# Editing a minibinder against an acetolactate synthase small subunit

The surface this binder covers has an exposed strand edge at its center, a helix and its lead-in loop on one side, and a patch of sheet and loop on the other. It belongs to the small subunit of acetolactate synthase from Solitalea, possibly just one domain of that protein.

Target sequence: MEKLYTISVFTENNIGLLNRLTIIFTRRRINIESLTVSETEKKGISRFTIVVKCTEDMSRKLVQQINKVIEVLIAYAYDADNMIFSEVAIYKVNIEDPAKLTPIINLANEHGARVMYMEPGFTALEKTGTIEDLMSFYDLLKPFGLLEFVHSGRIAIHKQRIPAHELYHAEELTEYEQVLN

Starting binder, 63 residues: SVTLSLRFSLGPHPASALIRVGRRVEQSLFPSDGSDEEARAALQAFIARAERRYEEAKRERER

In silico complex, binder last:
Amino acid sequence: MEKLYTISVFTENNIGLLNRLTIIFTRRRINIESLTVSETEKKGISRFTIVVKCTEDMSRKLVQQINKVIEVLIAYAYDADNMIFSEVAIYKVNIEDPAKLTPIINLANEHGARVMYMEPGFTALEKTGTIEDLMSFYDLLKPFGLLEFVHSGRIAIHKQRIPAHELYHAEELTEYEQVLN
Amino acid sequence: SVTLSLRFSLGPHPASALIRVGRRVEQSLFPSDGSDEEARAALQAFIARAERRYEEAKRERER
């Protein structure tokens, strides 16, 4: 049975690592739904959030494969019940008819979207939420003349506190435990 | 901070890359044309280009 799995990957910052990670999935012909990467608050460490549709067994194999990459510090899959997540969308809407502007702004305010950019002819709105929330807003904007729609990949965190030894090397865990105790 | 987000579709939907720096965004679209082998090679090239742009954006922010 295939389901969506979310995988976090913590890495050292190396050029070409993103491309190498994606090859793990494409060689197995596995569909990546999305991949998001940014640097963490710890200098030199990046976090990837990868969403894939696969079997549970395949998700475990993918995590094992990813953990073998030399630059990867740790990778793990989320339990569905232990995840908080969001996605971002940007909507480009036609406003060549100035009568459309106020209804669009009111709709954006009502649904928690914000204006990112405006010029004569179009406005760009940004919204965060679940994919269902983003697509619902897409449908509301369509009658006004939707020119462009893009959405990011998922970002996610655990609902629950994760013991440090599951995230970092044993040496980091030892120092962390000493500070707490 | 600088974020790179990749979205992938199989079939008729394009892949996209979104690089975000504060309130600024840069989008690139990948066309979903060609054979299966050409599509995979082109997708990997698109990903590599997106990665290079992401690294460049990070360097610009640090300066």

The binder's first strand pairs with the target's edge at E33, L35 and V37, and its helix lies against target G16 to T22. All structures and binding outcomes here are predictions, with no affinity measurements behind them. Each step edits the incumbent, the best design so far. Edited positions are always the binder's.

## Step 1: Positions 5 and 47

The edits are S to R at position 5 and I to V at position 47. S5, in the first strand, hydrogen-bonds to target T36 and touches S152. I47, in the helix, rests on target L18 and T22.

The variant ranks far lower, and no reliable complex emerges. A long, charged arginine may fit poorly, or valine may weaken the helix contact.

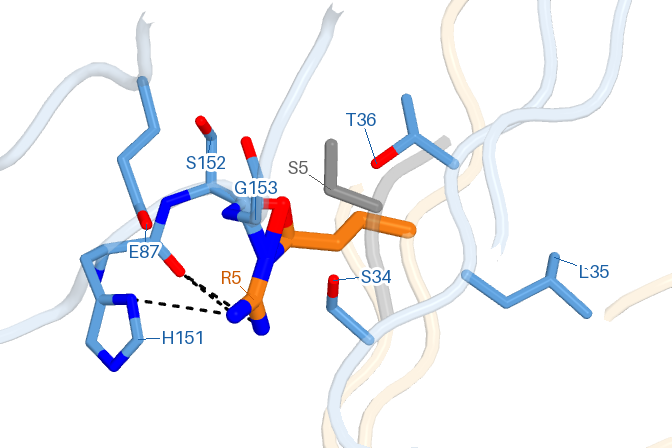
S to R at position 5 near target T36 and S152, with the old side chain gray, the new one orange and target residues blue. In every panel, a dashed line is a polar contact in that particular model; the discussion ignores those that don't recur across predictions.

## Step 2: Positions 7, 8, 20 and 47

This step changes R to Q at position 7, F to Y at 8, R to F at 20 and I to L at 47. R7 lies against target S34, H151 and S152, and F8 against I32. R7 and R20 form salt bridges with target E87 and E126, respectively, while I47 touches L18 and T22.

The predicted effect is negative. Q7 hydrogen-bonds to target H151 and S152, and F20 meets V88 and S152, but both salt bridges go. Y8 still touches target I32 but loses the backbone bond to E33, and L47 keeps only T22. The new contacts apparently cannot repay these losses.

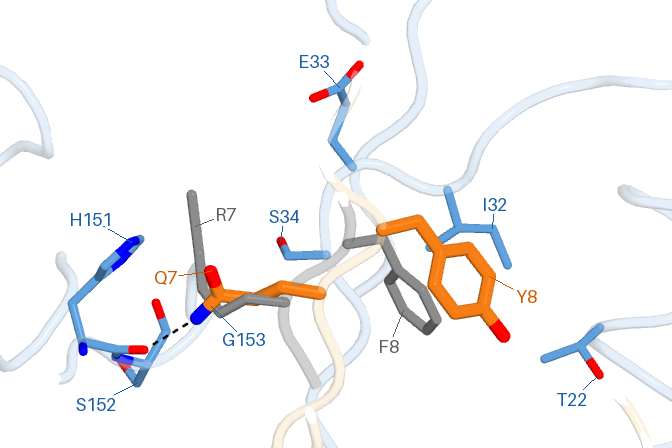
R to Q at position 7 and F to Y at 8, with target I32, E33, H151 and S152.

## Step 3: Positions 7 and 48

R to S at position 7 comes with A to G at position 48. R7 reaches target E87, H151 and S152, whereas A48 only grazes N19.

The calculation strongly disfavors the pair and finds no dependable placement. Serine lacks arginine's reach and charge, and glycine tends to loosen helices, so either could be responsible.

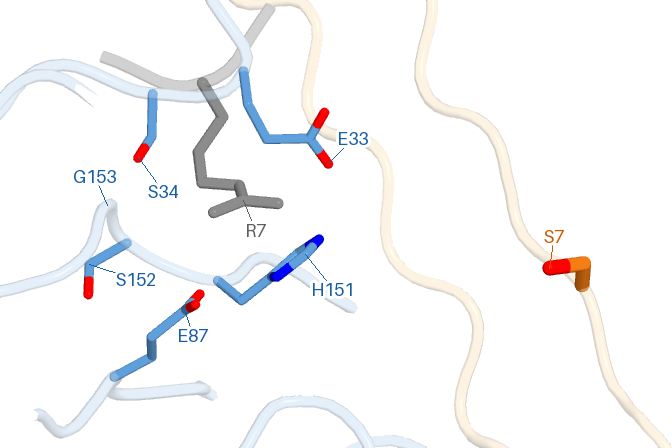
R to S at position 7, overlaid on the incumbent's pose, near target E87, H151 and S152.

## Step 4: Positions 10, 27, 31 and 58

The edits are L to S at position 10, Q to H at 27, P to R at 31 and K to R at 58. L10, in a loop, touches target N31, and Q27, in the third strand, touches V150. P31 has no lasting partner, and K58 forms a salt bridge with target E39.

This is a better predicted binder and becomes the incumbent, with all four edits. H27 and R58 keep their predecessors' partners, S10 and R31 make no stable contact, and binder L4 now reaches target L18. These modest shifts single out no edit as the cause.

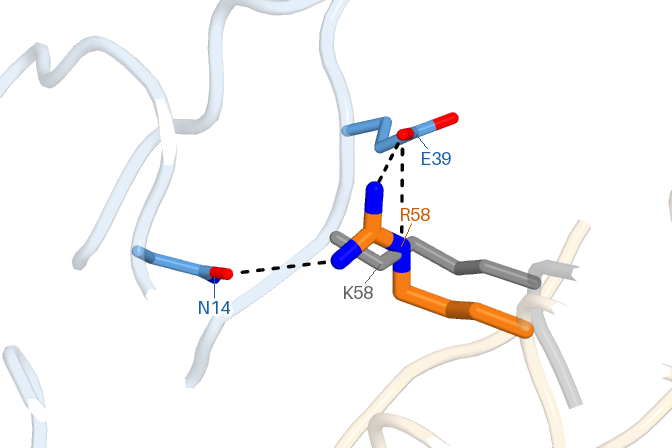
K to R at position 58, with target N14 and E39.

## Step 5: Position 35

S to T at position 35 alters a loop residue with no persistent target contact.

The ranking is essentially unchanged, so the incumbent stays. Threonine also stays clear of the target, which probably explains why it matters so little.

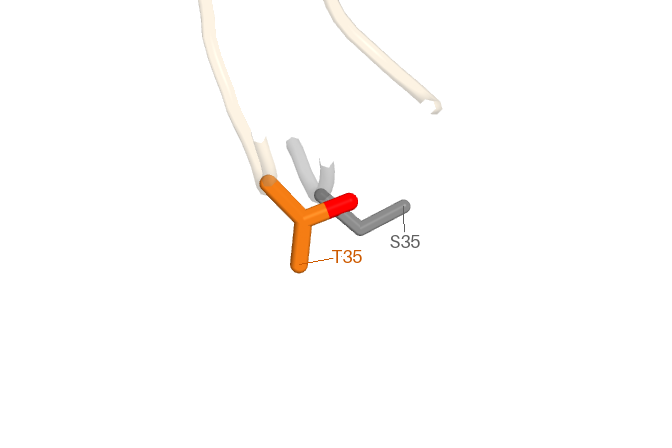
S to T at position 35, with no target residue close enough to draw.

## Step 6: Positions 47 and 58

Here the helix takes I to E at position 47 and R to L at position 58. In the incumbent, I47 brushes target L18, N19 and T22, and R58 pairs with E39.

The design ranks far lower, with no trustworthy binding arrangement. Plausibly both edits mismatch their surroundings: one puts a charge near a leucine, and the other takes a glutamate's partner away.

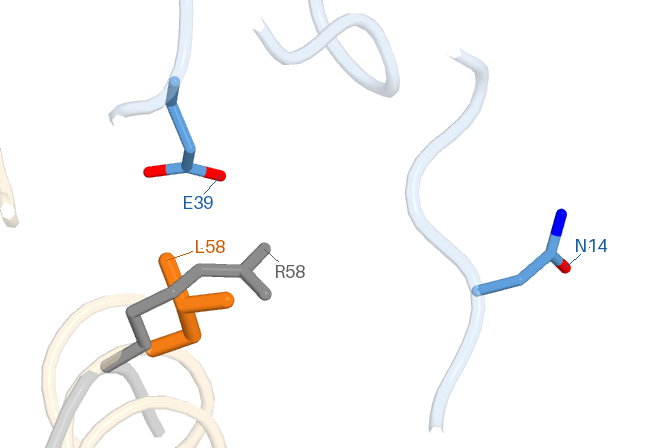
R to L at position 58, with target N14 and E39.

## Step 7: Positions 5, 7, 8 and 58

The changes are S to W at position 5, R to L at 7, F to Y at 8 and R to N at 58. S5 bonds to target T36, R7 to E87, H151 and S152, and R58 to E39. F8 covers target I32.

The result is a much poorer predicted binder whose position is uncertain. Losing both salt bridges could account for it, as could tryptophan's bulk.

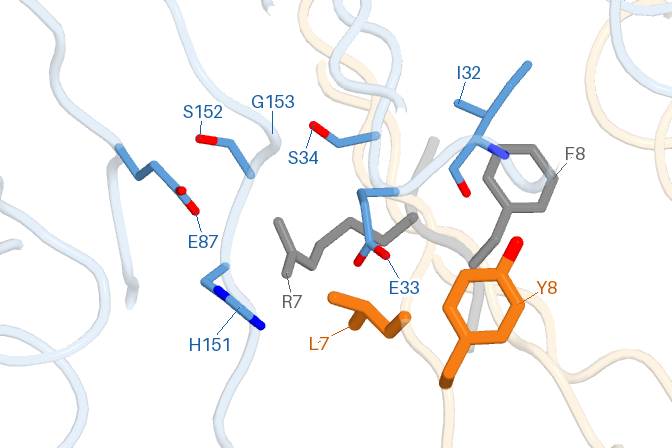
R to L at position 7 and F to Y at 8, overlaid on the incumbent's pose, near target I32, E87 and H151.

## Step 8: Position 54

The only edit is Y to H at position 54, where the tyrosine leans from the helix onto target V37.

The predicted effect is strongly negative, and the model no longer settles on a complex. Histidine is smaller and more polar, so it probably covers the valine less well. Because the edit comes alone, this position clearly matters to the prediction.

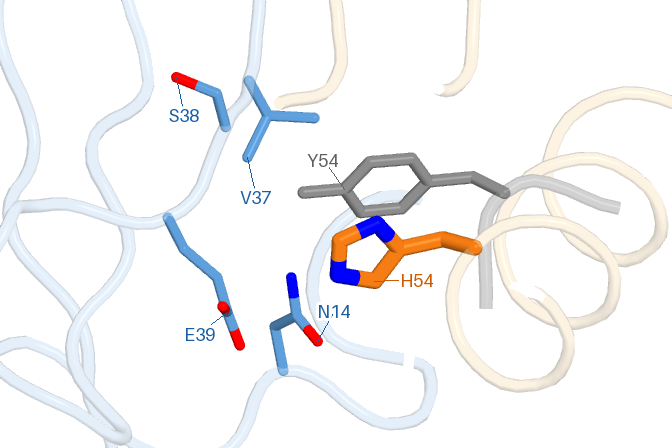
Y to H at position 54, overlaid on the incumbent's pose, near target V37, S38 and E39.

## Step 9: Positions 6, 8, 55 and 62

This variant has L to Y at position 6, F to Y at 8, E to L at 55 and E to R at 62. L6 nestles against target L18 and L35, and F8 against I32. E55 skims target N14, and E62 sits near the like-charged E39.

It is heavily disfavored, and no credible pose results. Tyrosines may crowd the paired strand, outweighing any benefit from reversing the charge at 62.

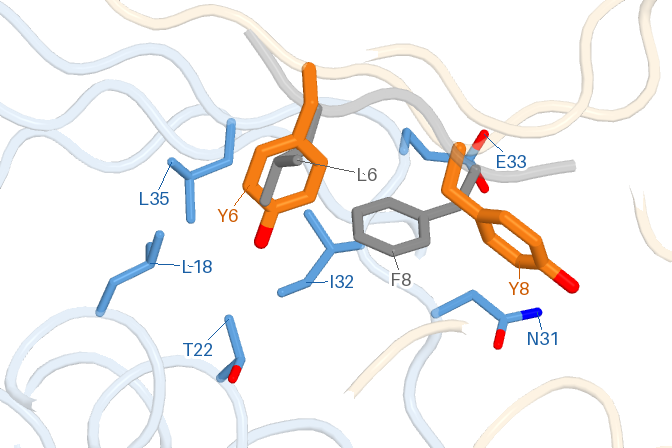
L to Y at position 6 and F to Y at 8, with target L18, I32 and L35.

## Step 10: Position 14

P to S at position 14 changes a second-strand residue that has no regular contact with the target.

The variant ranks higher, and S14 is carried forward. It makes no steady contact either, so the interface offers no explanation. Serine may suit the binder's own sheet better, since proline cannot donate a backbone hydrogen bond.

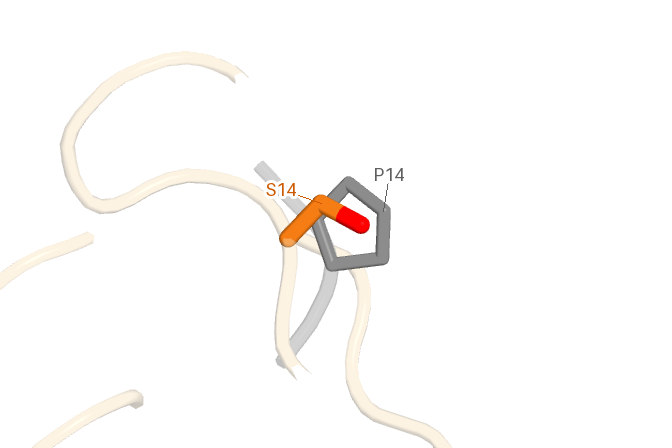
P to S at position 14, with no target residue within drawing range.

## Step 11: Position 57

A to L at position 57 enlarges a helix residue that does not engage the target.

The predicted effect is about neutral, and the edit is not kept. Leucine finds no partner on the target, so its extra bulk seems to add nothing.

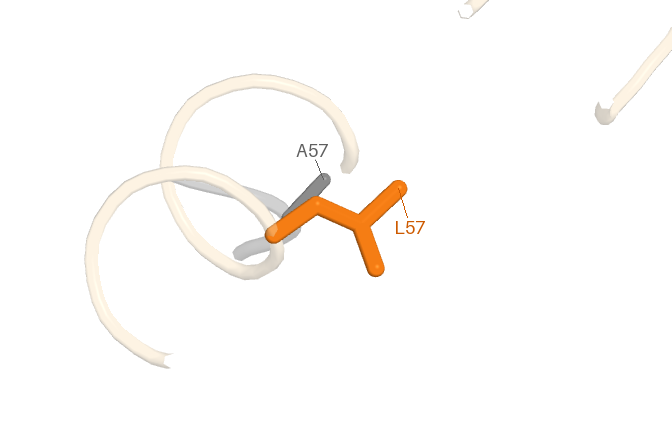
A to L at position 57, with no target residue near enough to show.

## Step 12: Positions 5 and 33

S to Y at position 5 is paired with D to E at position 33. S5 bonds to target T36 and touches S152, while D33 sits in a loop without a lasting partner.

The calculation favors this design, and both edits enter the incumbent. Y5 gives up the hydrogen bond but spreads across target T36, S152 and I155, and binder R7 gains a bond to the backbone of H151. The new glutamate stays off the interface. The ring is the likelier contributor, though it is not tested alone. Size is probably not the whole story, since variants carrying arginine or tryptophan here rank far lower.

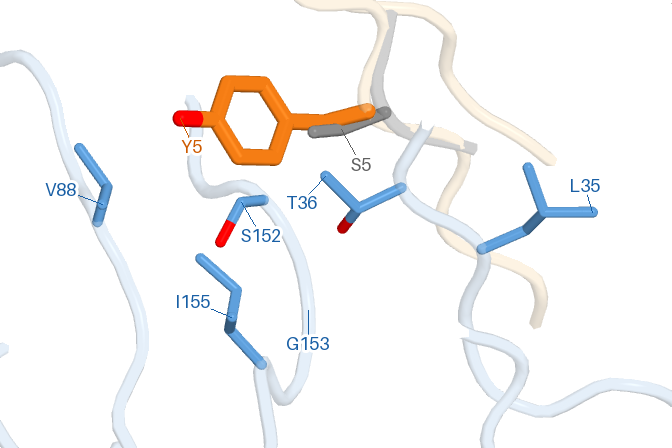
S to Y at position 5, with target T36, S152 and I155.

## Step 13: Position 55

The edit is E to P at position 55. In the incumbent, this glutamate hydrogen-bonds to the backbone of target G16.

Predicted binding is far poorer, with no convincing docked structure. Proline cannot make that bond and probably also distorts the helix right beside Y54.

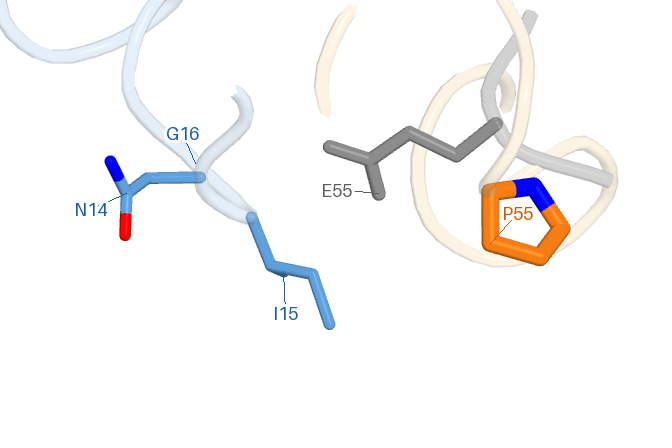
E to P at position 55, overlaid on the incumbent's pose, near target N14, I15 and G16.

## Step 14: Positions 37, 51, 55 and 62

The helix receives E to K at position 37, E to K at 51, E to D at 55 and E to S at 62. E37 forms a salt bridge with target R29. E51 bonds to the target backbone from G16 through N19, E55 bonds to G16, and E62 lies near E39.

This design ranks far lower. K51 merely touches target L18, and the other new residues hold no contact. The start of a helix exposes backbone NH groups that welcome a carboxylate, and lysine cannot accept their hydrogen bonds. Losing that cap is a likely cause, though the other edits may contribute.

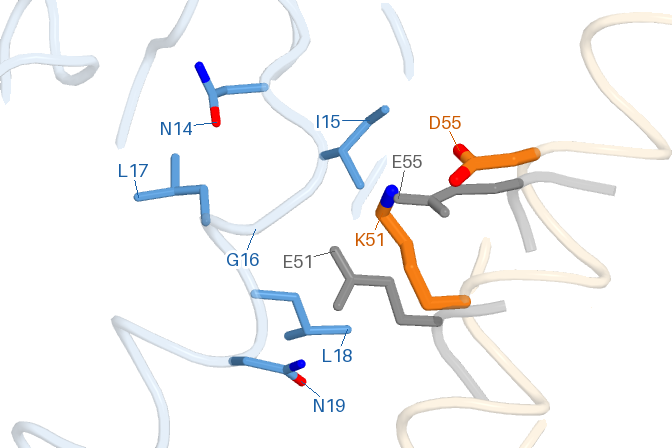
E to K at position 51 and E to D at 55, with target G16, L17, L18 and N19.

## Step 15: Positions 4, 20, 48 and 54

The edits are L to Y at position 4, R to M at 20, A to L at 48 and Y to F at 54. L4 and Y54 both touch target V37, R20 pairs with E126, and A48 just reaches N19.

The predicted effect is sharply negative, and the binder has no well-defined seat. Crowding around target V37 or the missing salt bridge could explain it. The role of Y54's hydroxyl remains unresolved.

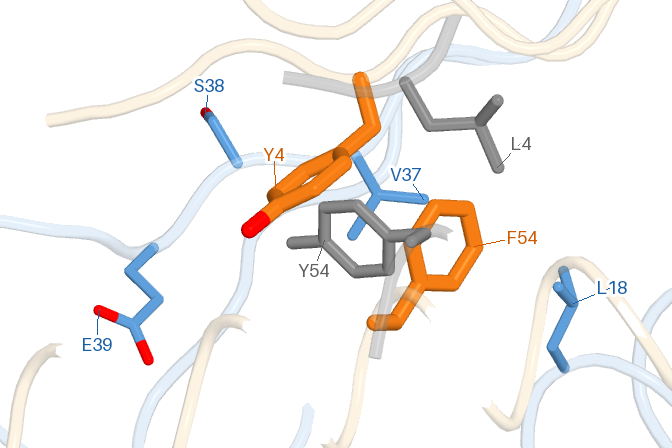
L to Y at position 4 and Y to F at 54, with target L18, V37 and E39.

## Step 16: Positions 5, 37, 40 and 51

This step makes Y to L at position 5, E to D at 37, R to W at 40 and E to I at 51. Y5 covers target T36, S152 and I155. E37 and R40 both neighbor target R29, and E51 caps the target helix.

The variant is strongly disfavored and yields no reliable complex. Isoleucine, like lysine, cannot cap a helix, which fits step 14, although losing the ring at 5 may also count.

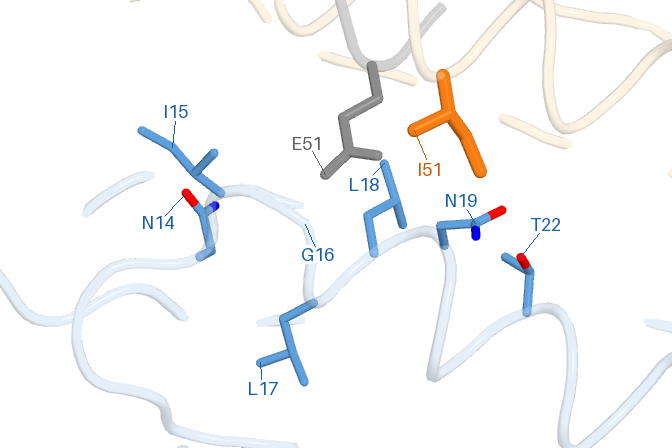
E to I at position 51, with target G16, L17, L18 and N19.

## Step 17: Positions 8, 27, 44 and 54

The changes are F to L at position 8, H to Y at 27, Q to H at 44 and Y to I at 54. F8 lies on target I32 and E33, H27 on V150, and Y54 on V37. Q44 hydrogen-bonds to target N19, T22 and T26.

This is a far poorer predicted binder. Y27 still meets target V150, and H44 bonds to N19 and T26 but no longer to T22. L8 loses the backbone bond to target E33, and I54 leaves V37 altogether. That last loss echoes step 8, but it is not isolated here.

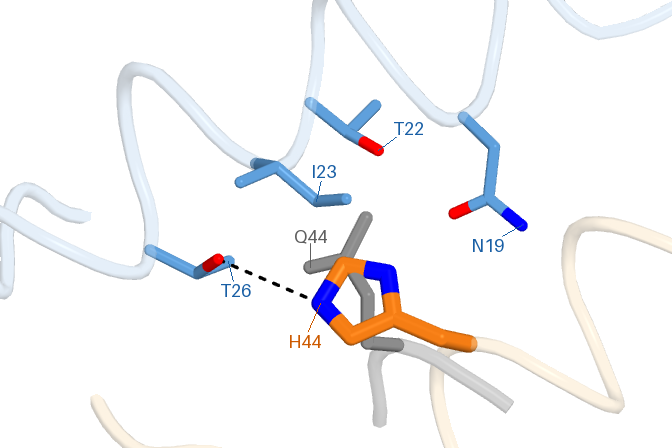
Q to H at position 44, with target N19, T22, I23 and T26.

## The best design

The overall best comes from step 12 and carries the edits of steps 4, 10 and 12. It ranks far higher than the start, with a confidently predicted interface.

Final sequence: SVTLYLRFSSGPHSASALIRVGRRVEHSLFRSEGSDEEARAALQAFIARAERRYEEARRERER

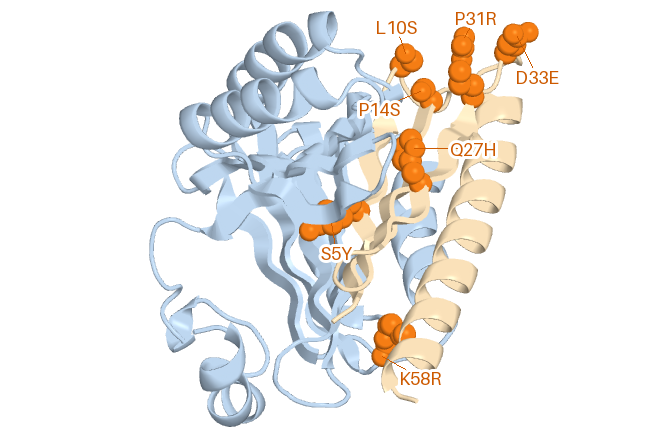
The final complex, with the target pale blue, the binder pale orange and side chains that differ from the start as orange spheres.

## What this target wants

The predictions favor a binder strand paired with target E33, L35 and V37, with hydrophobic side chains at binder positions 4, 6 and 8, here leucine, leucine and phenylalanine. On the strand's other face, they favor Y5 lying over target T36, S152 and I155, and R7 reaching H151.

Along the binder helix, the favored set is polar Q44 against target N19, T22 and T26, hydrophobic I47 by L18, and acidic E51 and E55 at the start of the target helix. A large ring at 54, so far tyrosine, covers target V37. Around the rim, binder R20, E37 and R58 complement target E126, R29 and E39.

The clearest things to avoid are histidine at 54 and proline at 55, each heavily disfavored on its own, and serine is preferred to proline at 14. Designs that replace R7, F8, I47 or E51 also consistently rank lower, but those edits always come with others, so their individual costs are less certain.